Q: The target is a Maf-like protein from Alphaproteobacteria: MILASASPRRVALLDQIGVHPDAVVPADIDEQAHKAEQPRPYARRMAFEKARHVAKDHPDCFILAADTVVSVGRRILPKALDRQTADDCLAILSGRRHRVTCGVALVCLMAGVWNARWIPW

The starting design is a 71-residue minibinder: NVLIMNFEADDNDDDDEDVERLIKPTVVEVSKNISPEQKKLASAAGLLFAADAAGKSIKKAVKIARRILGL

Structure prediction before any mutation:
């Protein structure tokens, strides 16, 4: 199993439950949400696309990917990559309830050991 | 072979004792050739990642995730 992540934190979390990926491969994909995309479909789509992106180079491997989003109502908050974005997100969260949504995908493109059919989508 | 899941956690009043109840998994898509062990892996990983992102107790999340894996 390959972990499609650039996150050392996720590697460390899996290690605490005795899960050791055979490799850790970053998934550089476009993470822009589609127009009006809801948090649950967005998190699922990101997880799947990350897993599929890495799976192209490892077609006989199972690829584990995940994506985590924070939302207020249906509003997906951006990832805080800079101070201004962090300040904007904190302002939105102030006095509001929020939800964490995680999408997880496990993908293998080839039939592999399990003799599975090709994955349609 | 595809397995896709969602895990959701609301910002409840700092009640870390209920991590299992607070993180709600949903299976969205499963190919017929996904093994029970593969489903357990995705479930345990998803619970753990969601708990971490939601600021819930990692110690409790690890305990639940290990139980899902049969450890």
């Amino acid at each position: 199993m390959i972990l499609a992540s650039a996150s050392p934190r996720r590697v460390a979390l899996l290690d605490q439950i005795g899960v050791h990926p055979d490799a850790v491969v970053p998934a550089d994909i476009d993470e822009q949400a589609h127009k009006a995309e809801q948090p649950r479909p967005y998190a699922r789509r990101m997880a799947f696309e990350k897993a599929r992106h890495v799976a192209k180079d490892h077609p006989d491997c199972f690829i584990l990917a995940a994506d985590t989003v924070v939302s207020v109502g249906r509003r997906i908050l951006p990832k805080a990559l800079d101070r201004q974005t962090a300040d904007d997100c904190l302002a939105i969260l102030s006095g509001r309830r929020h939800r964490v949504t995680c999408g997880v995908a496990l993908v293998c493109l080839m039939a592999g050991v399990w003799n599975a059919r090709w994955i349609p989508w | 072979n595809v397995l896709i899941m969602n895990f959701e956690a609301d910002d409840n009043d700092d009640d870390d004792e209920d991590v299992e109840r607070l993180i709600k998994p949903t299976v969205v898509e499963v190919s017929k050739n996904i093994s029970p062990e593969q489903k357990k892996l995705a479930s345990a990983a998803g619970l753990l990642f969601a708990a971490d992102a939601a600021g819930k107790s990692i110690k409790k999340a690890v305990k639940i995730a290990r139980r899902i894996l049969g450890l």

How does it sit on the target?

A: Its first strand pairs with the target's backbone from H98 to C108, with side chains reaching target R40, R44 and R99. Its helices cover a hydrophobic patch around target L13, L14, I17 and V19. All structures and outcomes here are computed rather than measured, with each effect coming from a comparison of predicted interfaces.

Q: Binder N6 hydrogen-bonds to target R44 and the backbone of R40 and C102, while binder N33 makes no lasting contact. Would N6F with N33L be a predicted gain or loss?

A: Neither, so the starting design stays. F6 rests against target R40, R44 and G103, perhaps making up in packing for the lost hydrogen bonds.

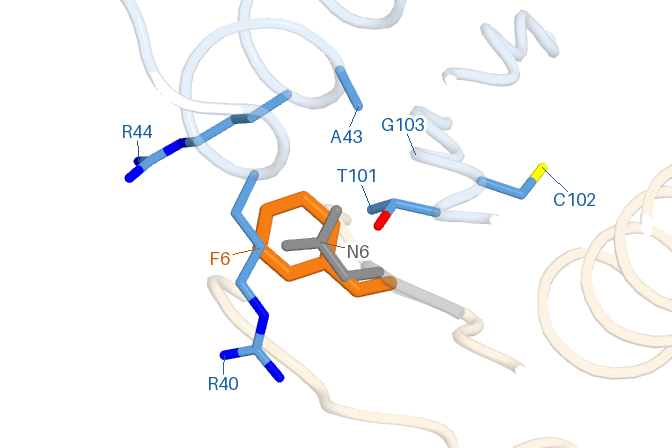
N6F, with the old side chain gray, the new one orange, and target residues including R40, R44 and G103 blue. These views use one predicted model apiece and draw its polar contacts as dashes; some don't hold up in repeat predictions, and the text doesn't count them.

Q: Binder D10 forms a salt bridge with target R99, and binder L69 touches target I17. Is D10W with L69Q predicted to be beneficial, detrimental or neutral?

A: Neutral. W10 lies against target R97 and R99, possibly compensating for the salt bridge, while Q69 only grazes the target.

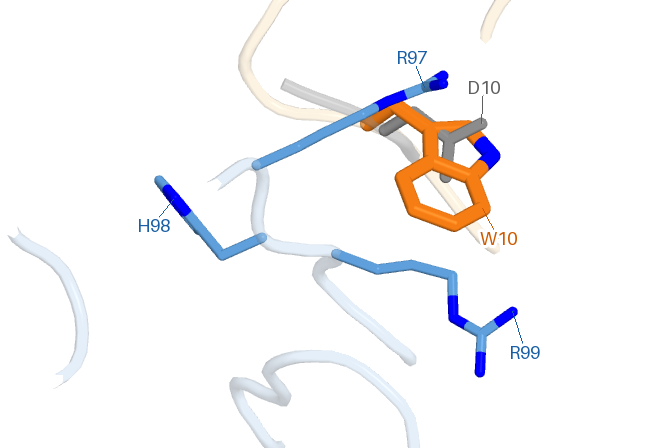
D10W beside target R97 and R99.

Q: Binder D11 hydrogen-bonds to target R97 and H98, and binder V28 touches target R44. Does D11Q with V28S make a stronger or weaker predicted binder?

A: Neither. Q11 keeps the bonds to H98 and S28 still meets R44, which may explain the tolerance.

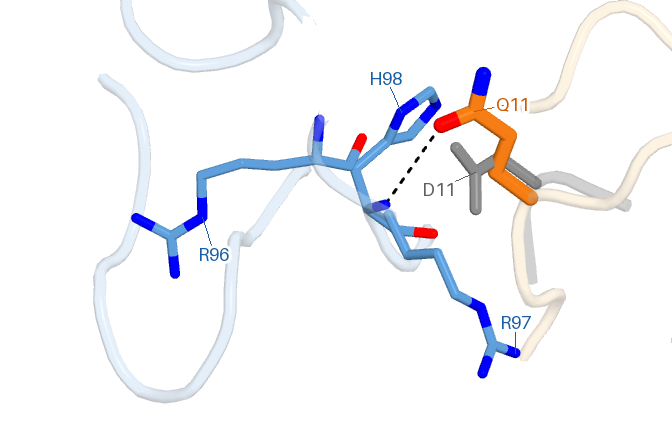
D11Q beside target R97 and H98.

Q: N6Q lengthens the amide bonded to target R40, R44 and C102, and D13E alters a loop residue without steady contact. Is this mutant expected to bind more tightly or more loosely?

A: More tightly, and it becomes the best design so far. Q6 keeps the R44 bond and lies against target R40 and T101, while binder E8 gains a hydrogen bond to T101. E13 stays clear, so glutamine's reach is the likelier cause, though it isn't isolated.

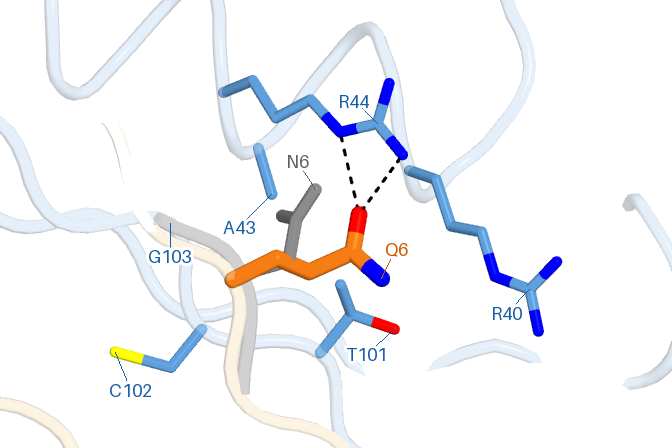
N6Q among target R40, R44 and T101.

Q: Binder L3 and D11 pair with target L106 and H98, and binder A45 grazes target L14 and L64. Would L3I, D11H and A45Y be a predicted gain or loss?

A: A large loss. The strand pairing survives, though H11 loses a hydrogen bond to H98. Y45 presses into the hydrophobic patch, and binder L41 loses target M1 and V19, suggesting that the ring crowds the helix.

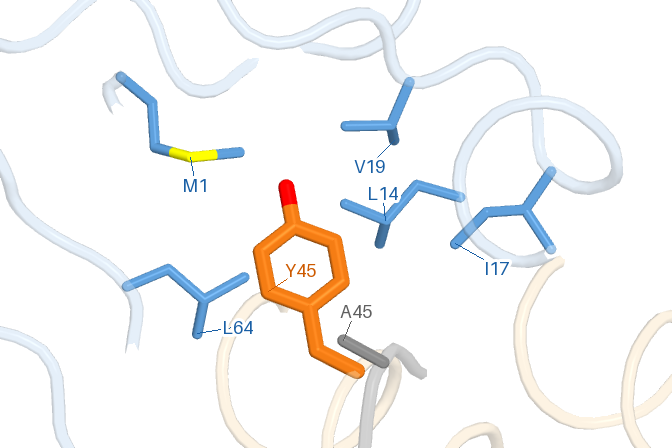
A45Y among target M1, L14, I17, V19 and L64.

Q: Binder V62 touches target Q16 and I17, and binder R66 also touches I17. Which label fits the prediction for V62H with R66I: beneficial, detrimental or neutral?

A: Neutral. H62 adds a hydrogen bond to the Q16 backbone, but binder L48 loses target L13. Both new residues still cover I17, which may be enough.

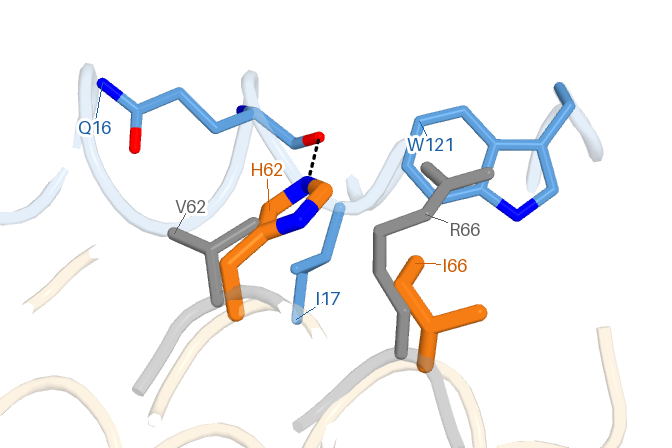
V62H and R66I beside target Q16 and I17.

Q: Binder M5 pairs with target V104, while binder D10 and V62 meet target R99 and the Q16–I17 surface, respectively. Do M5F, D10Q and V62I make a stronger or weaker predicted binder?

A: A weaker one. F5 reaches target W121, but Q10 gives up the salt bridge and I62 slips off I17. Either loss could contribute.

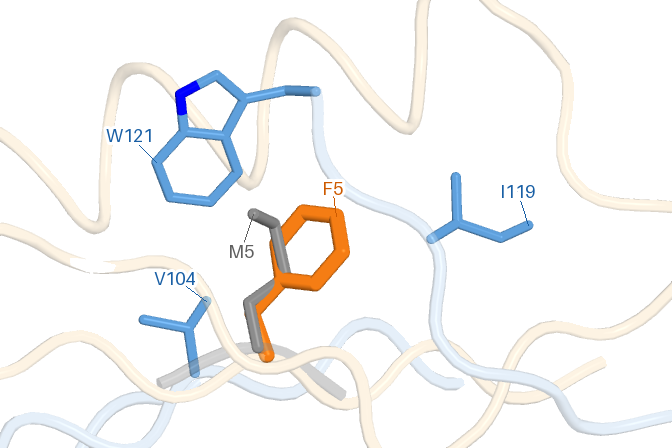
M5F near target V104 and W121.

Q: Binder Q6 contacts target R40, R44 and T101, binder N12 grazes target R97, and binder F49 covers target R10, L13, L14 and A66. Should Q6N, N12D and F49M tighten or loosen modelled binding?

A: Loosen it. D12 gains a salt bridge to R97, but N6 no longer reaches T101, and M49 loses L13 and A66. The reduced packing probably outweighs the new charge pair.

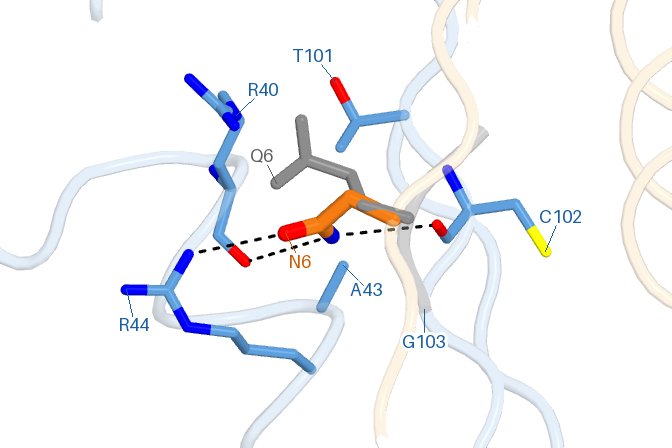
Q6N among target R44, T101 and C102.

Q: Binder N1 touches target F62 and pairs with C108, and binder V62 sits on target Q16 and I17. Would N1D with V62I be a predicted gain or loss?

A: Neither one. D1 keeps the backbone bond and trades F62 for target A111, while I62 holds both contacts, so apparently little changes.

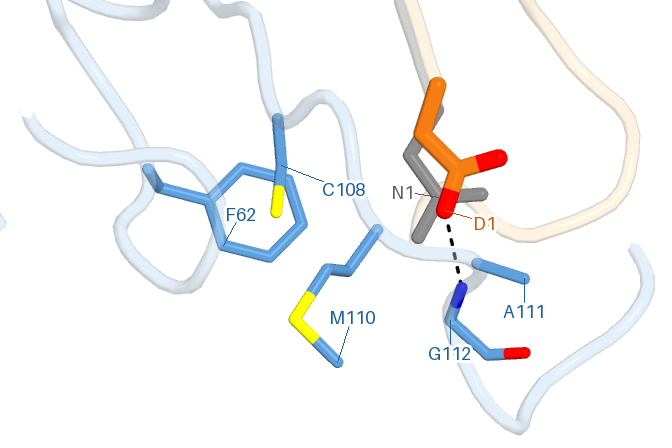
N1D near target F62, C108 and A111.

Q: Binder D11 hydrogen-bonds to target H98, while binder D14 and T26 currently have no stable contacts. Are D11I, D14P and T26R together predicted to be beneficial, detrimental or neutral?

A: Beneficial, and all three join the best design so far. I11 keeps the backbone pairing and packing with H98, P14 stays clear, and R26 sits near the like-charged target R44. These contacts don't explain the gain, though isoleucine favors strands and proline may stiffen the loop.

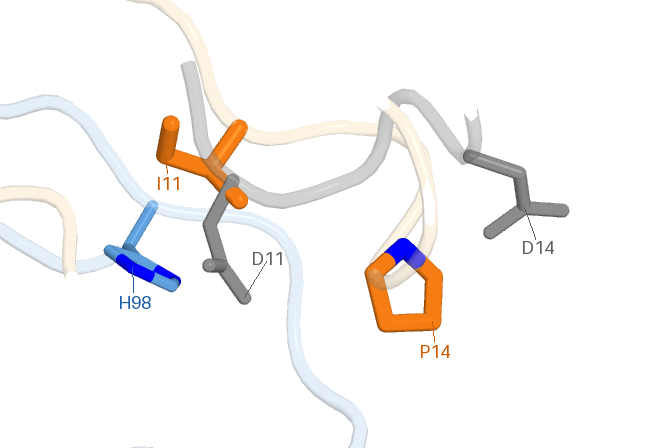
D11I and D14P, shown with target H98.

Q: Binder A9 pairs with target V100, and binder G55 is a loop residue without steady contact. Does A9F with G55T make a stronger or weaker predicted binder?

A: A much weaker one. Neither adds a contact, and binder A53 and V62 lose target T68 and I17, respectively. The ring's bulk or the loss of a flexible glycine may shift the helices.

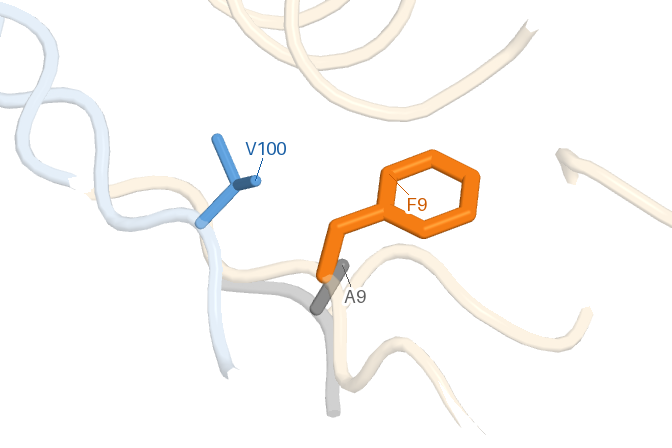
A9F beside target V100.

Q: Binder N1 meets target F62 and C108, binder Q6 bonds to target R44, and binder L41 nestles against target M1, V19 and W114. Is the N1D, Q6V, L41M mutant expected to bind more tightly or more loosely?

A: Far more loosely. D1 keeps only its backbone bond, V6 loses the R44 bond, and M41 shifts toward target L64 and W118. N1D is tolerated in an earlier mutant, so the other two are likelier causes.

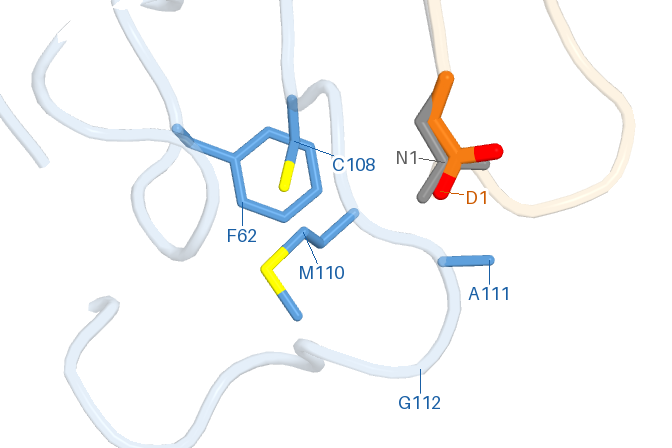
N1D near target F62 and C108.

Q: Binder A9 pairs with target V100, binder N12 touches target R97, and binder L41 meets target M1, V19 and W114. Would A9F, N12E and L41F be a predicted gain or loss?

A: A large loss, although E12 forms a salt bridge with R97 and F41 touches more of the pocket. Binder N1 and A65 lose contacts, hinting at crowding. A9F recurs in large losses, but never alone.

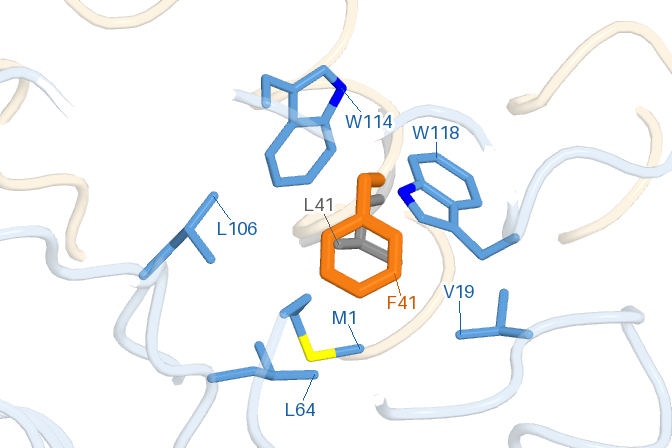
L41F among target M1, V19, L64 and W114.

Q: Binder F49 covers target R10, L13, L14 and A66, and binder R66 touches target I17. Is F49Y with R66M predicted to be beneficial, detrimental or neutral?

A: Neutral. Both keep their packing, and Y49 adds a hydrogen bond to the R10 backbone. The ring seems to matter more than the hydroxyl.

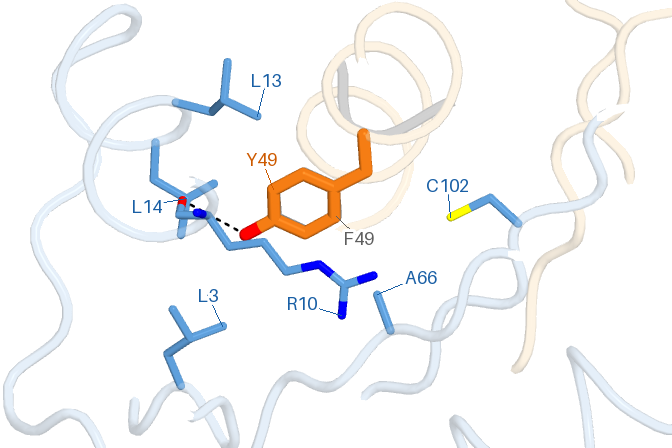
F49Y among target R10, L13, L14 and A66.

Q: L41V shortens the side chain facing target M1, V19 and W114, and R66M removes the charge over target I17. Is that a stronger or weaker predicted binder?

A: Neither. V41 only brushes W114, and M66 stays on I17, so filling the pocket at binder position 41 appears optional.

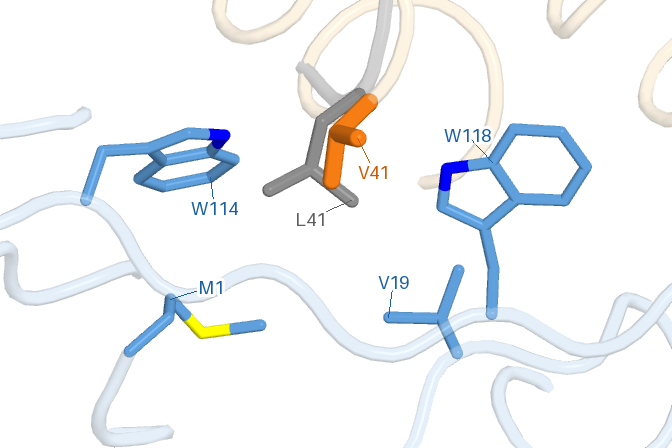
L41V near target M1, V19 and W114.

Q: Binder Q6 contacts target R40, R44 and T101, while binder K39 and L47 make no lasting contact. Should Q6N, K39Q and L47Y tighten or loosen modelled binding?

A: Loosen it greatly. N6 bonds to target R44 and C102 but loses glutamine's packing, and binder Q38 leaves target W114. Q39 and Y47 stay off the target, so any harm from them is probably indirect.

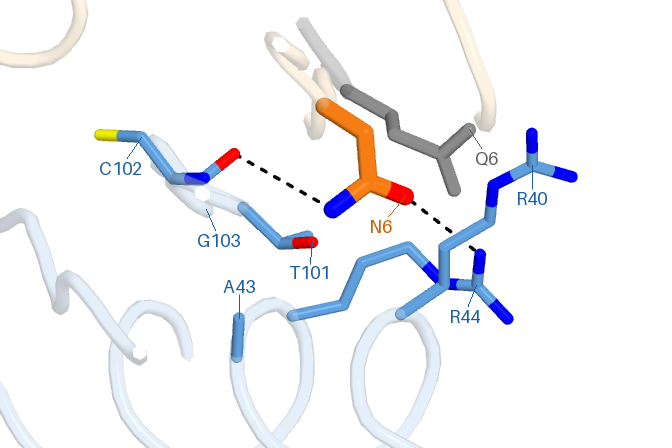
Q6N among target R40, R44 and C102.

Q: Binder I4 lies against target R44 and F48, binder D10 bridges to target R99, and binder A45 grazes target L14 and L64. Would I4S, D10E and A45K be a predicted gain or loss?

A: A large loss, even with E10 bridging target R97 as well as R99. S4 abandons F48, and K45 puts a charge among target L14, V19 and L64. Both plausibly suit these hydrophobic surfaces poorly.

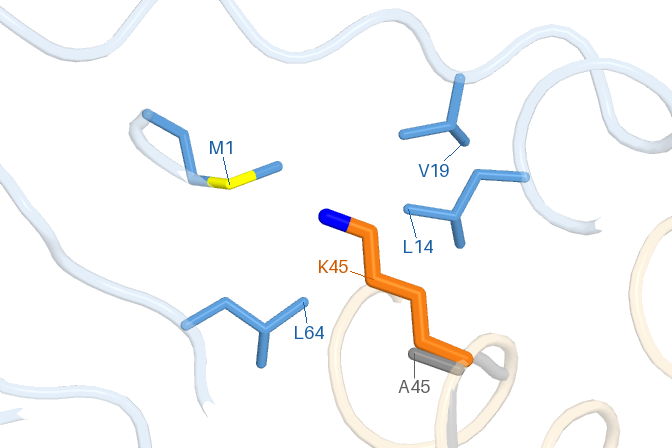
A45K among target L14, V19 and L64.

Q: Binder Q6 contacts target R40, R44 and T101, binder I11 pairs with target H98, and binder R26 lies near target R44. Are Q6N, I11A and R26T predicted to be beneficial, detrimental or neutral?

A: Detrimental. N6 and T26 hydrogen-bond to R40, and A11 keeps H98. Losing glutamine's reach or isoleucine's strand preference may cost more than those bonds return.

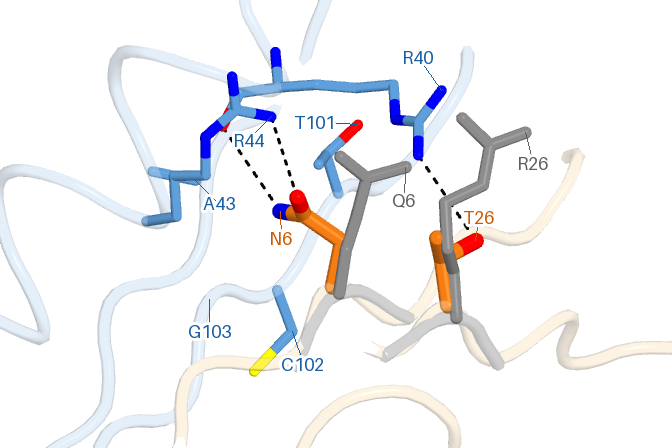
Q6N and R26T near target R40, R44 and T101.

Q: Binder L3 and I11 pair with target L106 and H98, and binder L41 touches target M1, V19 and W114. Do L3M, I11H and L41M make a stronger or weaker predicted binder?

A: A much weaker one. The pairing holds, but M41 trades W114 for target L64 and L106, and binder E8 loses its salt bridge to target R99. H11 and M41 each appear in another large loss, so either could contribute.

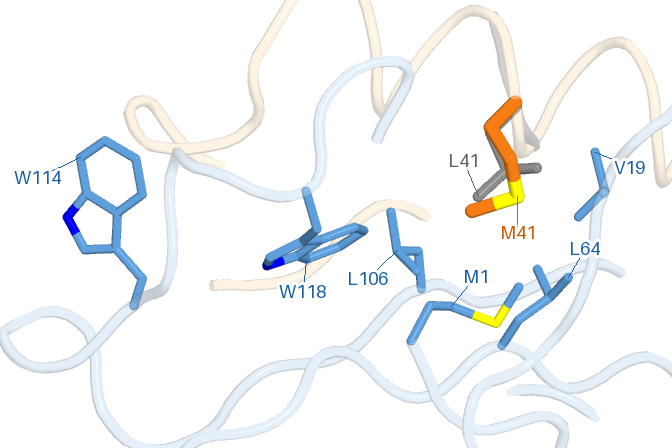
L41M among target L64, L106 and W114.

Q: Which design is best overall?

A: The one carrying N6Q, D11I, D13E, D14P and T26R: NVLIMQFEADINEPDDEDVERLIKPRVVEVSKNISPEQKKLASAAGLLFAADAAGKSIKKAVKIARRILGL

It is predicted to bind far better than the starting design, and its interface is modelled with confidence.

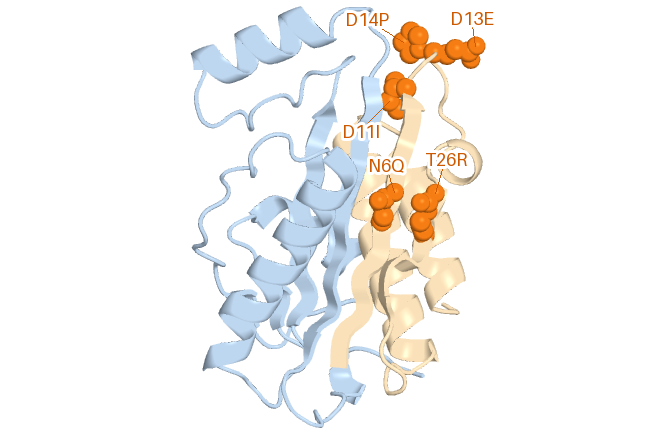
The final complex, with the target pale blue, the binder pale orange and the substituted side chains as orange spheres.

Q: What does this target want from a binder?

A: The predictions favor a strand whose odd positions from 1 to 11 pair with the target's backbone. Along it, they favor hydrophobic I4 against target F48, glutamine at 6 reaching target R40, R44 and T101, and acids at 8 and 10 facing the target's arginines. Isoleucine at 11 is favored in company with P14 and R26.

On the binder's helices, they favor a small residue at 45, an aromatic ring at 49 over target L13 and L14, and leucine or valine at 41. Positions 62, 66 and 69, around target I17, are more forgiving.

They disfavor bulk or charge at 45, phenylalanine at 9, histidine at 11, asparagine or valine at 6, and methionine or phenylalanine at 41, though each warning rests on combined substitutions. Added contacts alone often bring no predicted gain.